The binder covered a patch of helices, strands and loops on an endonuclease domain-containing protein from Caulobacteraceae, a surface where hydrophobic side chains lay among charged and polar ones. Nothing here was measured: every structure and every outcome was a computed prediction.

Target sequence: MPEVLVWQALRGGRLVGRRFRRQHPVGPYILDFYCDELQLAVEIDGHSHDHPDRIAHDQRRTGWLNRQGVQMIRLAARDVLADMDGALGIIRRTVGR

Starting antibody Fv: VH: EVQLVESGGGLVQPGKSLKLSCEASGFIFWAFAMHWVRQAPGRGLESVAYINRDGSTTKYADAVKGRFTVSRDNAKNLLFLQMNILKSEDTAMYYCARLKLKSAYWGQGTMVTVSS VL: DIQMTQSPSSLPASLGDRVTINCQASQDIEKALNWYQQKPGKAPKLLIYYASKLADGVPSRFSGSGSGRDSSFTISSLESEDIGSYYCQQDYDEFRTFGPGTKLEIK

Modelled complex:
């Protein structure tokens, strides 16, 4: 649900004038939303009580993506549902630099 | 199209300094880490310096640490390499490069010759 | 720094030959290994990324394999335009490093 809301804001370059892809593969990983022109990934995180194995996997994934030059924006699903404009504002500020 | 154009090379005496520039176009420069790579005549490729997208992280080859400084001006789409205390072993073609997964773009290089 | 080695350093071969170049890293780099071709007087060109994936526009006669510390690059049938130097390069670390190169020559 929050993934759908964020996609509706991103698709067709609506939010930041740049094309995002959904479920985009980068190496061994799949990114929720990815803009190749900016090397920018946007991820919707719904996990509240992570198991240690999930935390370790996420750290390896983030480290690998950073070494490839991918910038990661993680949005909590609850924040998207509670304040969509605020969540989208994080994306705009990152792109607007 | 992605273009990287290096400048600032030339003949210089040992112990002197030189500053290289790279002008980037055709991509969103501030979104990418950038690299300097050199190649001595008849020799292989050697990474010299790395700088992340906002310049907060830099890394260097051991041979140049303390002598070379990489920097960038994201407003002007410029990458720089300040080379101090030049040595004859620094003689090389210097390339500006954008090295990302699936693609690599290189400039045509600028030649630095360090000789008495 | 992650140190890279290559073998052989020079490789004379005939047209139509199958050519293999090996690369070894000083540590486990998983599949974070790329292959470049460099023609004399030109900037390097990316051929293979992520150990085995072809870059856009690269002919299928080029291939790569490997994981961990050991990787290899193969040309299935050598063509005259394949003459040049070949470099492996790790991108496991933000500071990329290259192998010393393999010069491919027609004998």
């Amino acid at each position: 649900m929050p993934e759908v809301l964020v996609w509706q804001a991103l698709r067709g370059g609506r939010l930041v004038g740049r094309r995002f892809r959904r479920q985009h593969p980068v190496g061994p990983y799949i990114l929720d939303f990815y803009c190749d022109e900016l090397q920018l990934a946007v991820e919707i995180d719904g996990h509240s009580h992570d198991h240690p194995d999930r935390i370790a996997h996420d750290q390896r994934r983030t480290g690998w993506l950073n070494r490839q030059g991918v910038q990661m924006i993680r949005l909590a699903a609850r924040d998207v549902l509670a304040d969509m404009d605020g969540a989208l504002g994080i994306i705009r500020r990152t792109v607007g630099r | 199209e992605v273009q990287l154009v290096e400048s600032g090379g030339g003949l210089v005496q040992p112990g002197k300094s030189l500053k290289l520039s790279c002008e980037a176009s055709g991509f969103i420069f501030w979104a990418f880490a950038m690299h300097w790579v050199r190649q001595a005549p008849g020799r292989g490729l050697e990474s010299v310096a790395y700088i992340n997208r906002d310049g907060s992280t830099t890394k260097y080859a051991d041979a140049v640490k303390g002598r070379f400084t990489v920097s960038r001006d994201n407003a002007k789409n410029l990458l720089f390499l300040q080379m101090n205390i030049l040595k004859s072993e620094d003689t090389a073609m210097y390339y500006c490069a954008r090295l990302k997964l699936k693609s690599a773009y290189w400039g045509q290089g600028t030649m630095v010759t360090v000789s008495s | 720094d992650i140190q890279m080695t290559q073998s052989p350093s020079s490789l004379p071969a005939s047209l139509g030959d199958r050519v293999t170049i090996n690369c070894q890293a000083s540590q486990d780099i998983e599949k974070a290994l790329n292959w470049y071709q460099q023609k004399p007087g030109k900037a390097p060109k990316l051929l293979i990324y992520y150990a085995s994936k072809l870059a856009d526009g690269v002919p299928s006669r080029f291939s790569g394999s490997g994981s961990g510390r050991d990787s290899s690059f193969t040309i299935s049938s050598l063509e005259s335009e394949d003459i040049g130097s070949y470099y492996c390069q790790q991108d496991y670390d933000e500071f990329r490093t290259f192998g010393p190169g393999t010069k491919l020559e027609i004998k």

Binder residues carry HC or LC for the heavy or light chain and are numbered sequentially along each; residues without a prefix belong to the target. At the start, CDR-H1 lay across E37, L38 and Q39, CDR-H2 reached G69 and Q71, and CDR-H3 met V26, D36 and W64. The light chain covered P28, W64, R67 and Q68.

Trial 1 made the edit HC W30K in CDR-H1, where the tryptophan had rested against L38 and R97. The variant was predicted to bind far worse than the start and was dropped. It could not be placed reliably on the target. Lysine probably gave up a broad packing surface while bringing a positive charge close to R97.

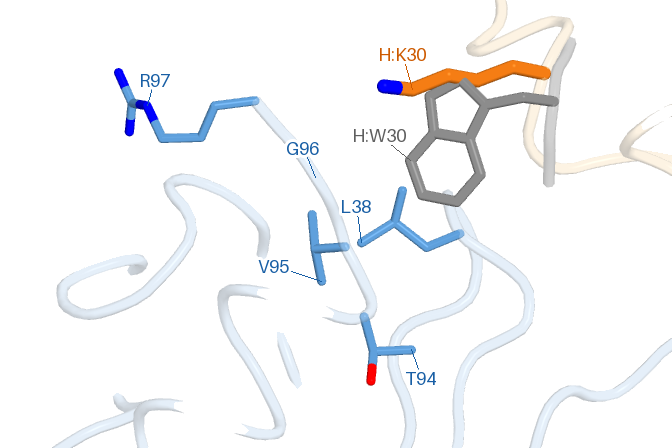
HC W30K near L38 and R97, with the old side chain gray, the new one orange and target residues blue. Throughout, dashed lines are the polar contacts of just the one model drawn; the text counts only contacts that most of the models share.

In trial 2, HC I28F replaced a CDR-H1 isoleucine that touched R18, E37 and L38. It underperformed the start by a wide margin in silico, and no dependable binding position emerged. Both residues are hydrophobic, so the likely difficulty was shape: a rigid ring may not have fitted where the compact, branched chain did.

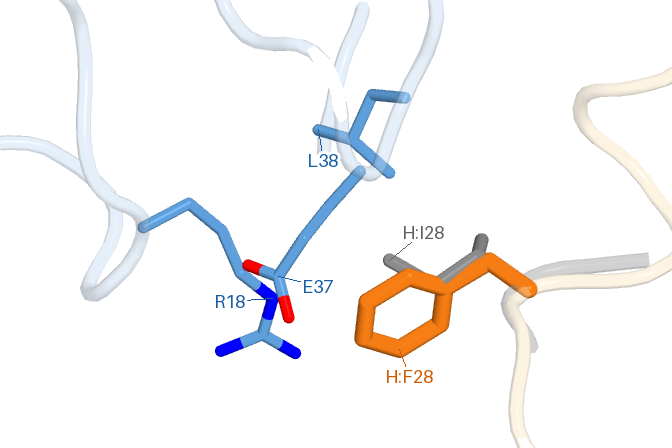
HC I28F beside R18, E37 and L38.

Trial 3 tested HC L101F in CDR-H3, whose leucine lay against V26 and W64. The variant was superior by the score and became the best design so far. Phenylalanine kept both contacts and added G27, although LC Y50 lost touch with W64. Here the ring seemed to have room, and its flat face may have covered the hydrophobic patch more fully.

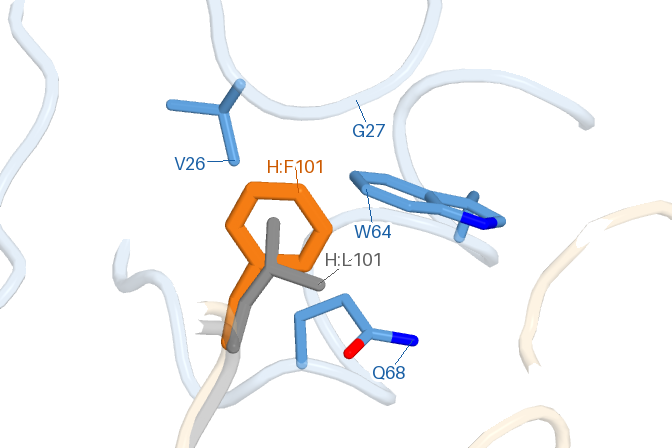
HC L101F among V26, G27, W64 and Q68.

Trial 4 combined HC R53Q with LC Y50S/Y92E. In CDR-H2, HC R53 had hydrogen-bonded to the G69 backbone; LC Y50 in CDR-L2 had covered G27 and P28; and LC Y92 in CDR-L3 had made a backbone hydrogen bond to R67. The combination was far inferior by the score, with no trustworthy arrangement of the complex. A shorter reach toward G69 or the removal of either aromatic ring could have been responsible.

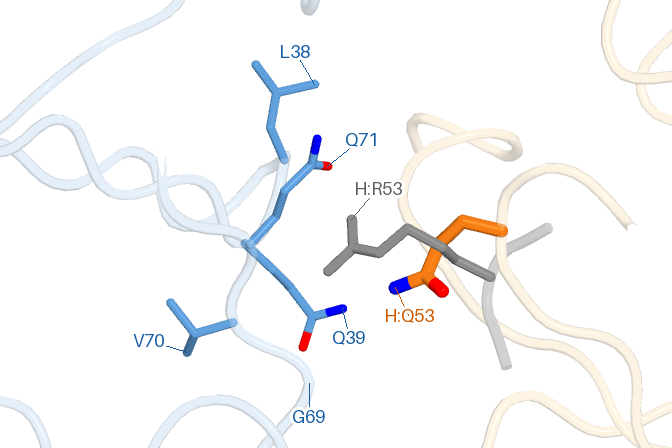
HC R53Q near Q39, G69 and Q71.

Trial 5 introduced HC K100R in CDR-H3, where lysine formed a salt bridge with D36. It performed about the same in silico as the best design so far and was not kept. Arginine preserved the bridge, hydrogen-bonded to Y34 and leaned on Q39. Its guanidinium group can serve several partners, but the added contacts brought no evident advantage.

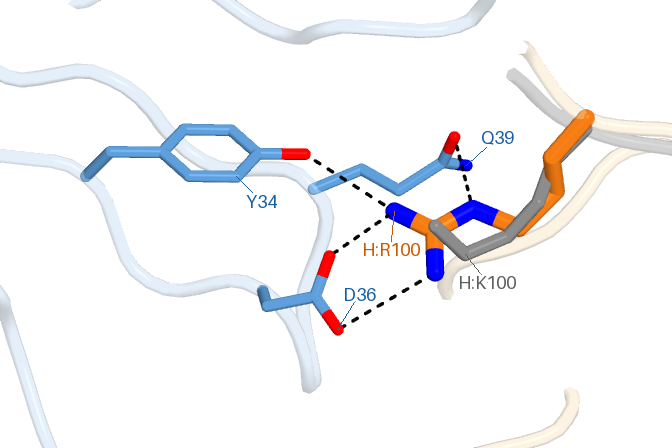
HC K100R with Y34, D36 and Q39.

The edit in trial 6 was LC E94Y, at a CDR-L3 glutamate that only grazed N66 and R67. Predicted binding was essentially unchanged, so glutamate stayed. Tyrosine settled against both residues, and LC Y50 regained W64. Packing against these polar side chains may have been worth little.

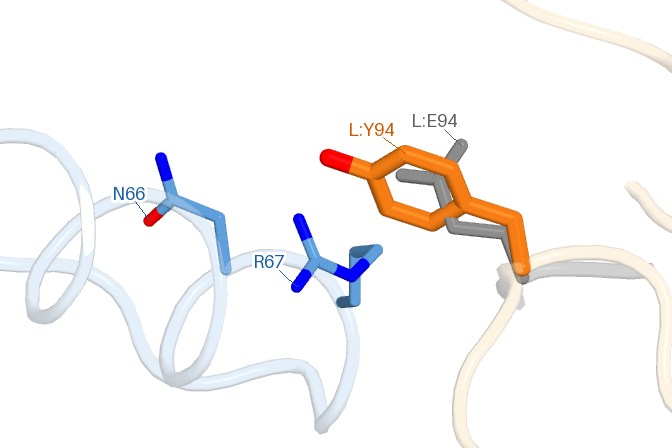
LC E94Y beside N66 and R67.

Trial 7 paired HC A31K with LC Y92I. The CDR-H1 alanine had touched L38 and made a backbone hydrogen bond to Q39, while the tyrosine had its backbone bond to R67. The pair underperformed severely in silico and yielded no credible pose. A long, charged lysine may have been hard to accommodate beside L38, though neither edit was tested alone.

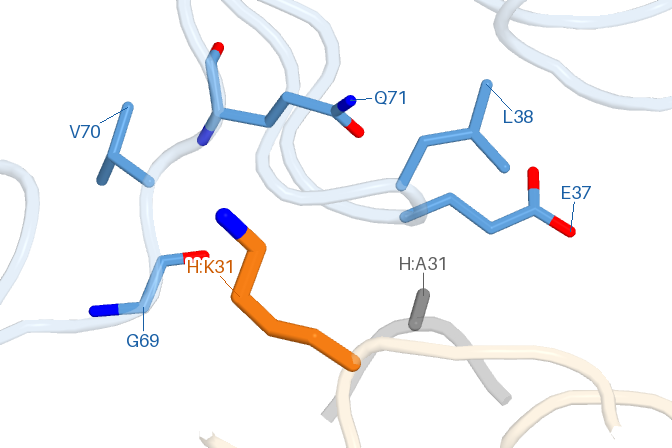
HC A31K near E37, L38 and G69.

Trial 8 brought together HC I28Y/F101D and LC Y50F. HC I28 had contacted R18, E37 and L38, HC F101 had lain on V26, G27 and W64, and LC Y50 on G27 and P28. Predicted binding was much worse, and the binder's placement was uncertain. Burying aspartate against a hydrophobic patch would be costly, and a ring at HC 28 had already fared poorly, but the causes could not be separated.

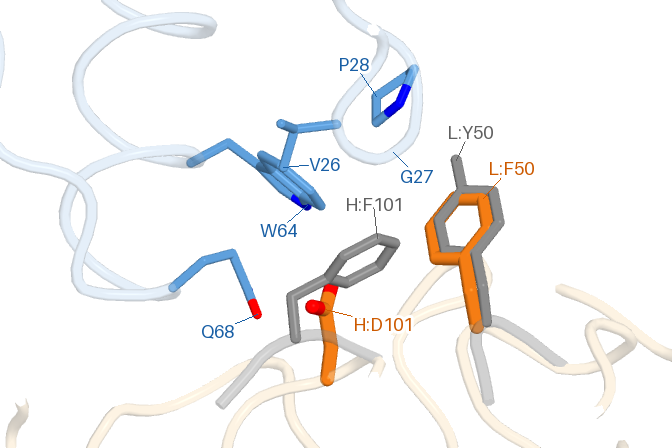
HC F101D and LC Y50F laid onto the earlier design's pose, with V26, G27, P28 and W64.

In trial 9, LC Y50V alone replaced the tyrosine that covered G27 and P28. The result was greatly inferior by the score, without a reliable model of the complex. Glycine and proline offer shallow surfaces that suit an aromatic ring, and valine was probably too short to span them.

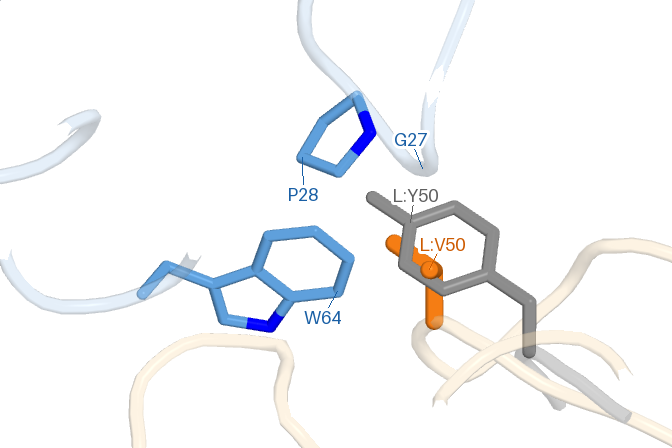
LC Y50V with G27, P28 and W64.

Trial 10 made HC R53G/K100R, altering the arginine bonded to the G69 backbone and the lysine paired with D36. This variant was predicted to bind far worse, and its position on the target was unresolved. Because HC K100R alone had been neutral, suspicion fell on the glycine, which removed the side chain reaching G69 and may have loosened CDR-H2.

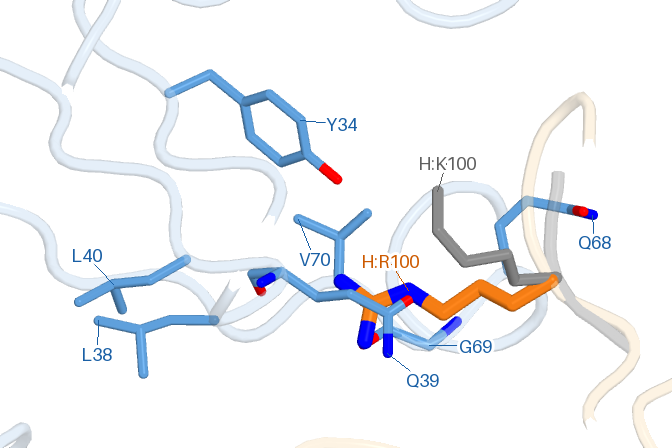
HC K100R laid onto the earlier design's pose, near Y34, Q39 and Q68.

Trial 11 tested LC A32N in CDR-L1, where alanine had no consistent contact with the target. It outperformed the best design so far in silico and was carried forward alongside HC L101F. Asparagine hydrogen-bonded to W64 and nestled against it, while HC K100 gained contact with Q39. The longer side chain apparently bridged a gap that alanine had left open.

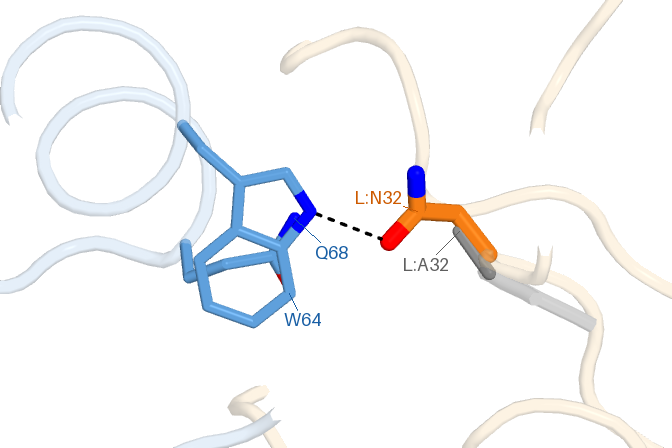
LC A32N beside W64 and Q68.

Trial 12 made LC E94D, at a glutamate that by then rested on R67. The variant was inferior by the score and was set aside. Aspartate scarcely reached R67, and LC N32 lost its packing against W64. With the charge unchanged, length was the likely issue, which also fitted the earlier tolerance of tyrosine.

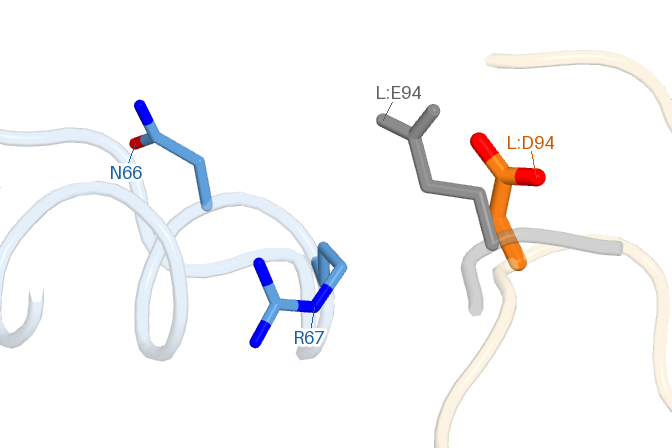
LC E94D beside N66 and R67.

Trial 13 joined HC K100R to LC D91T/Y92W. The lysine had paired with D36 and touched Q39, while the two CDR-L3 residues had made backbone hydrogen bonds to Q68 and R67, respectively. The variant was predicted to bind better, and all three edits were kept. HC R100 retained the lysine's contacts and added hydrogen bonds to Y34 and Q39. Both backbone bonds survived, as such bonds often can when side chains change, and LC R96 gained a hydrogen bond to Q68. The earlier neutrality of HC K100R suggested a role for the light-chain edits or the combination, but no single edit could be credited.

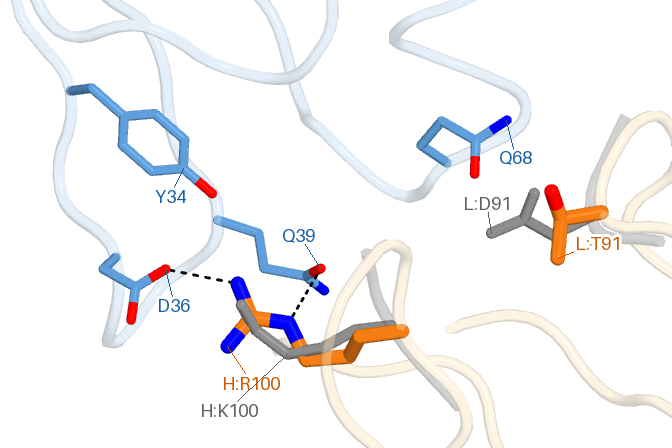
HC K100R and LC D91T with Y34, D36, Q39 and Q68.

Trial 14 combined HC A31P with LC N32T. The alanine had touched L38 and bonded through its backbone to Q39, and the asparagine had hydrogen-bonded to W64. Superior by the score, this variant became the best design so far. Proline lay against L38 and threonine against W64, with both hydrogen bonds gone. Elsewhere HC R53 gained packing on Q71, HC F101 on Q68 and LC Y50 on W64, while HC I28 lost R18, HC F32 lost E37 and LC R96 lost its bond to Q68. Closer packing or a stiffer CDR-H1 may have outweighed the losses.

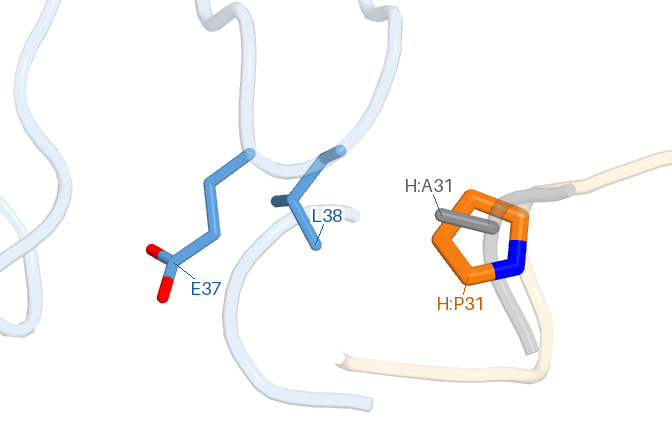
HC A31P beside E37 and L38.

Trial 15 made HC P31A, returning alanine to the position where proline touched L38. It underperformed in silico, so proline stayed. Alanine kept L38 and restored the backbone bond to Q39, HC F32 regained E37, and HC R53 hydrogen-bonded to Q71. Those gains did not explain the decline. The reversal did isolate a benefit of proline in this setting, perhaps because its ring held the loop in a suitable shape.

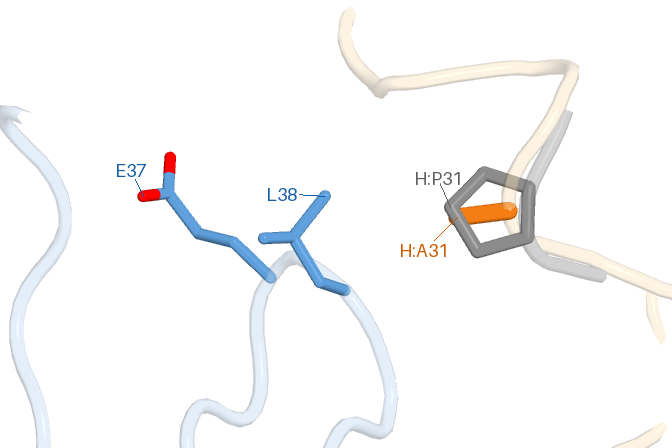
HC P31A beside E37 and L38.

The best design overall came from trial 14 and carried HC A31P/K100R/L101F and LC A32T/D91T/Y92W. It was predicted to bind far better than the start, and its interface was modelled with confidence.

Final design: VH: EVQLVESGGGLVQPGKSLKLSCEASGFIFWPFAMHWVRQAPGRGLESVAYINRDGSTTKYADAVKGRFTVSRDNAKNLLFLQMNILKSEDTAMYYCARLRFKSAYWGQGTMVTVSS VL: DIQMTQSPSSLPASLGDRVTINCQASQDIEKTLNWYQQKPGKAPKLLIYYASKLADGVPSRFSGSGSGRDSSFTISSLESEDIGSYYCQQTWDEFRTFGPGTKLEIK

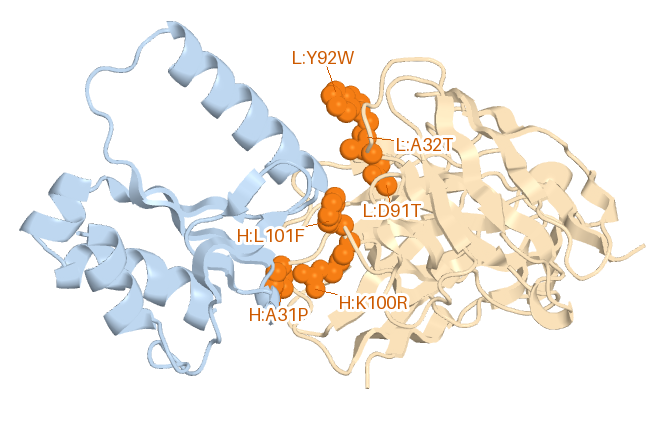
The final complex, with the target pale blue, the binder pale orange and side chains that differ from the start as orange spheres.

The predictions favored a binder that covered V26, G27, P28 and W64 with aromatic rings, phenylalanine at HC 101 and tyrosine at LC 50, helped by a small polar residue at LC 32 long enough to reach W64. Around L38, they favored isoleucine at HC 28, tryptophan at HC 30 and proline at HC 31. The polar contacts rested on a positive side chain at HC 100 facing D36, arginine at HC 53 reaching the G69 backbone, and arginine at LC 96 reaching that of R67. LC 91 and LC 92 supplied backbone bonds and accepted threonine and tryptophan, while LC 94 did best with enough length to meet R67.

The single edits argued against lysine at HC 30, an aromatic ring at HC 28, valine at LC 50 and aspartate at LC 94. With less certainty, the combined edits argued against charge at HC 31 or HC 101 and against shortening HC 53. Extra hydrogen bonds alone were a poor guide to predicted binding on this surface, where the fit of each side chain appeared to matter more.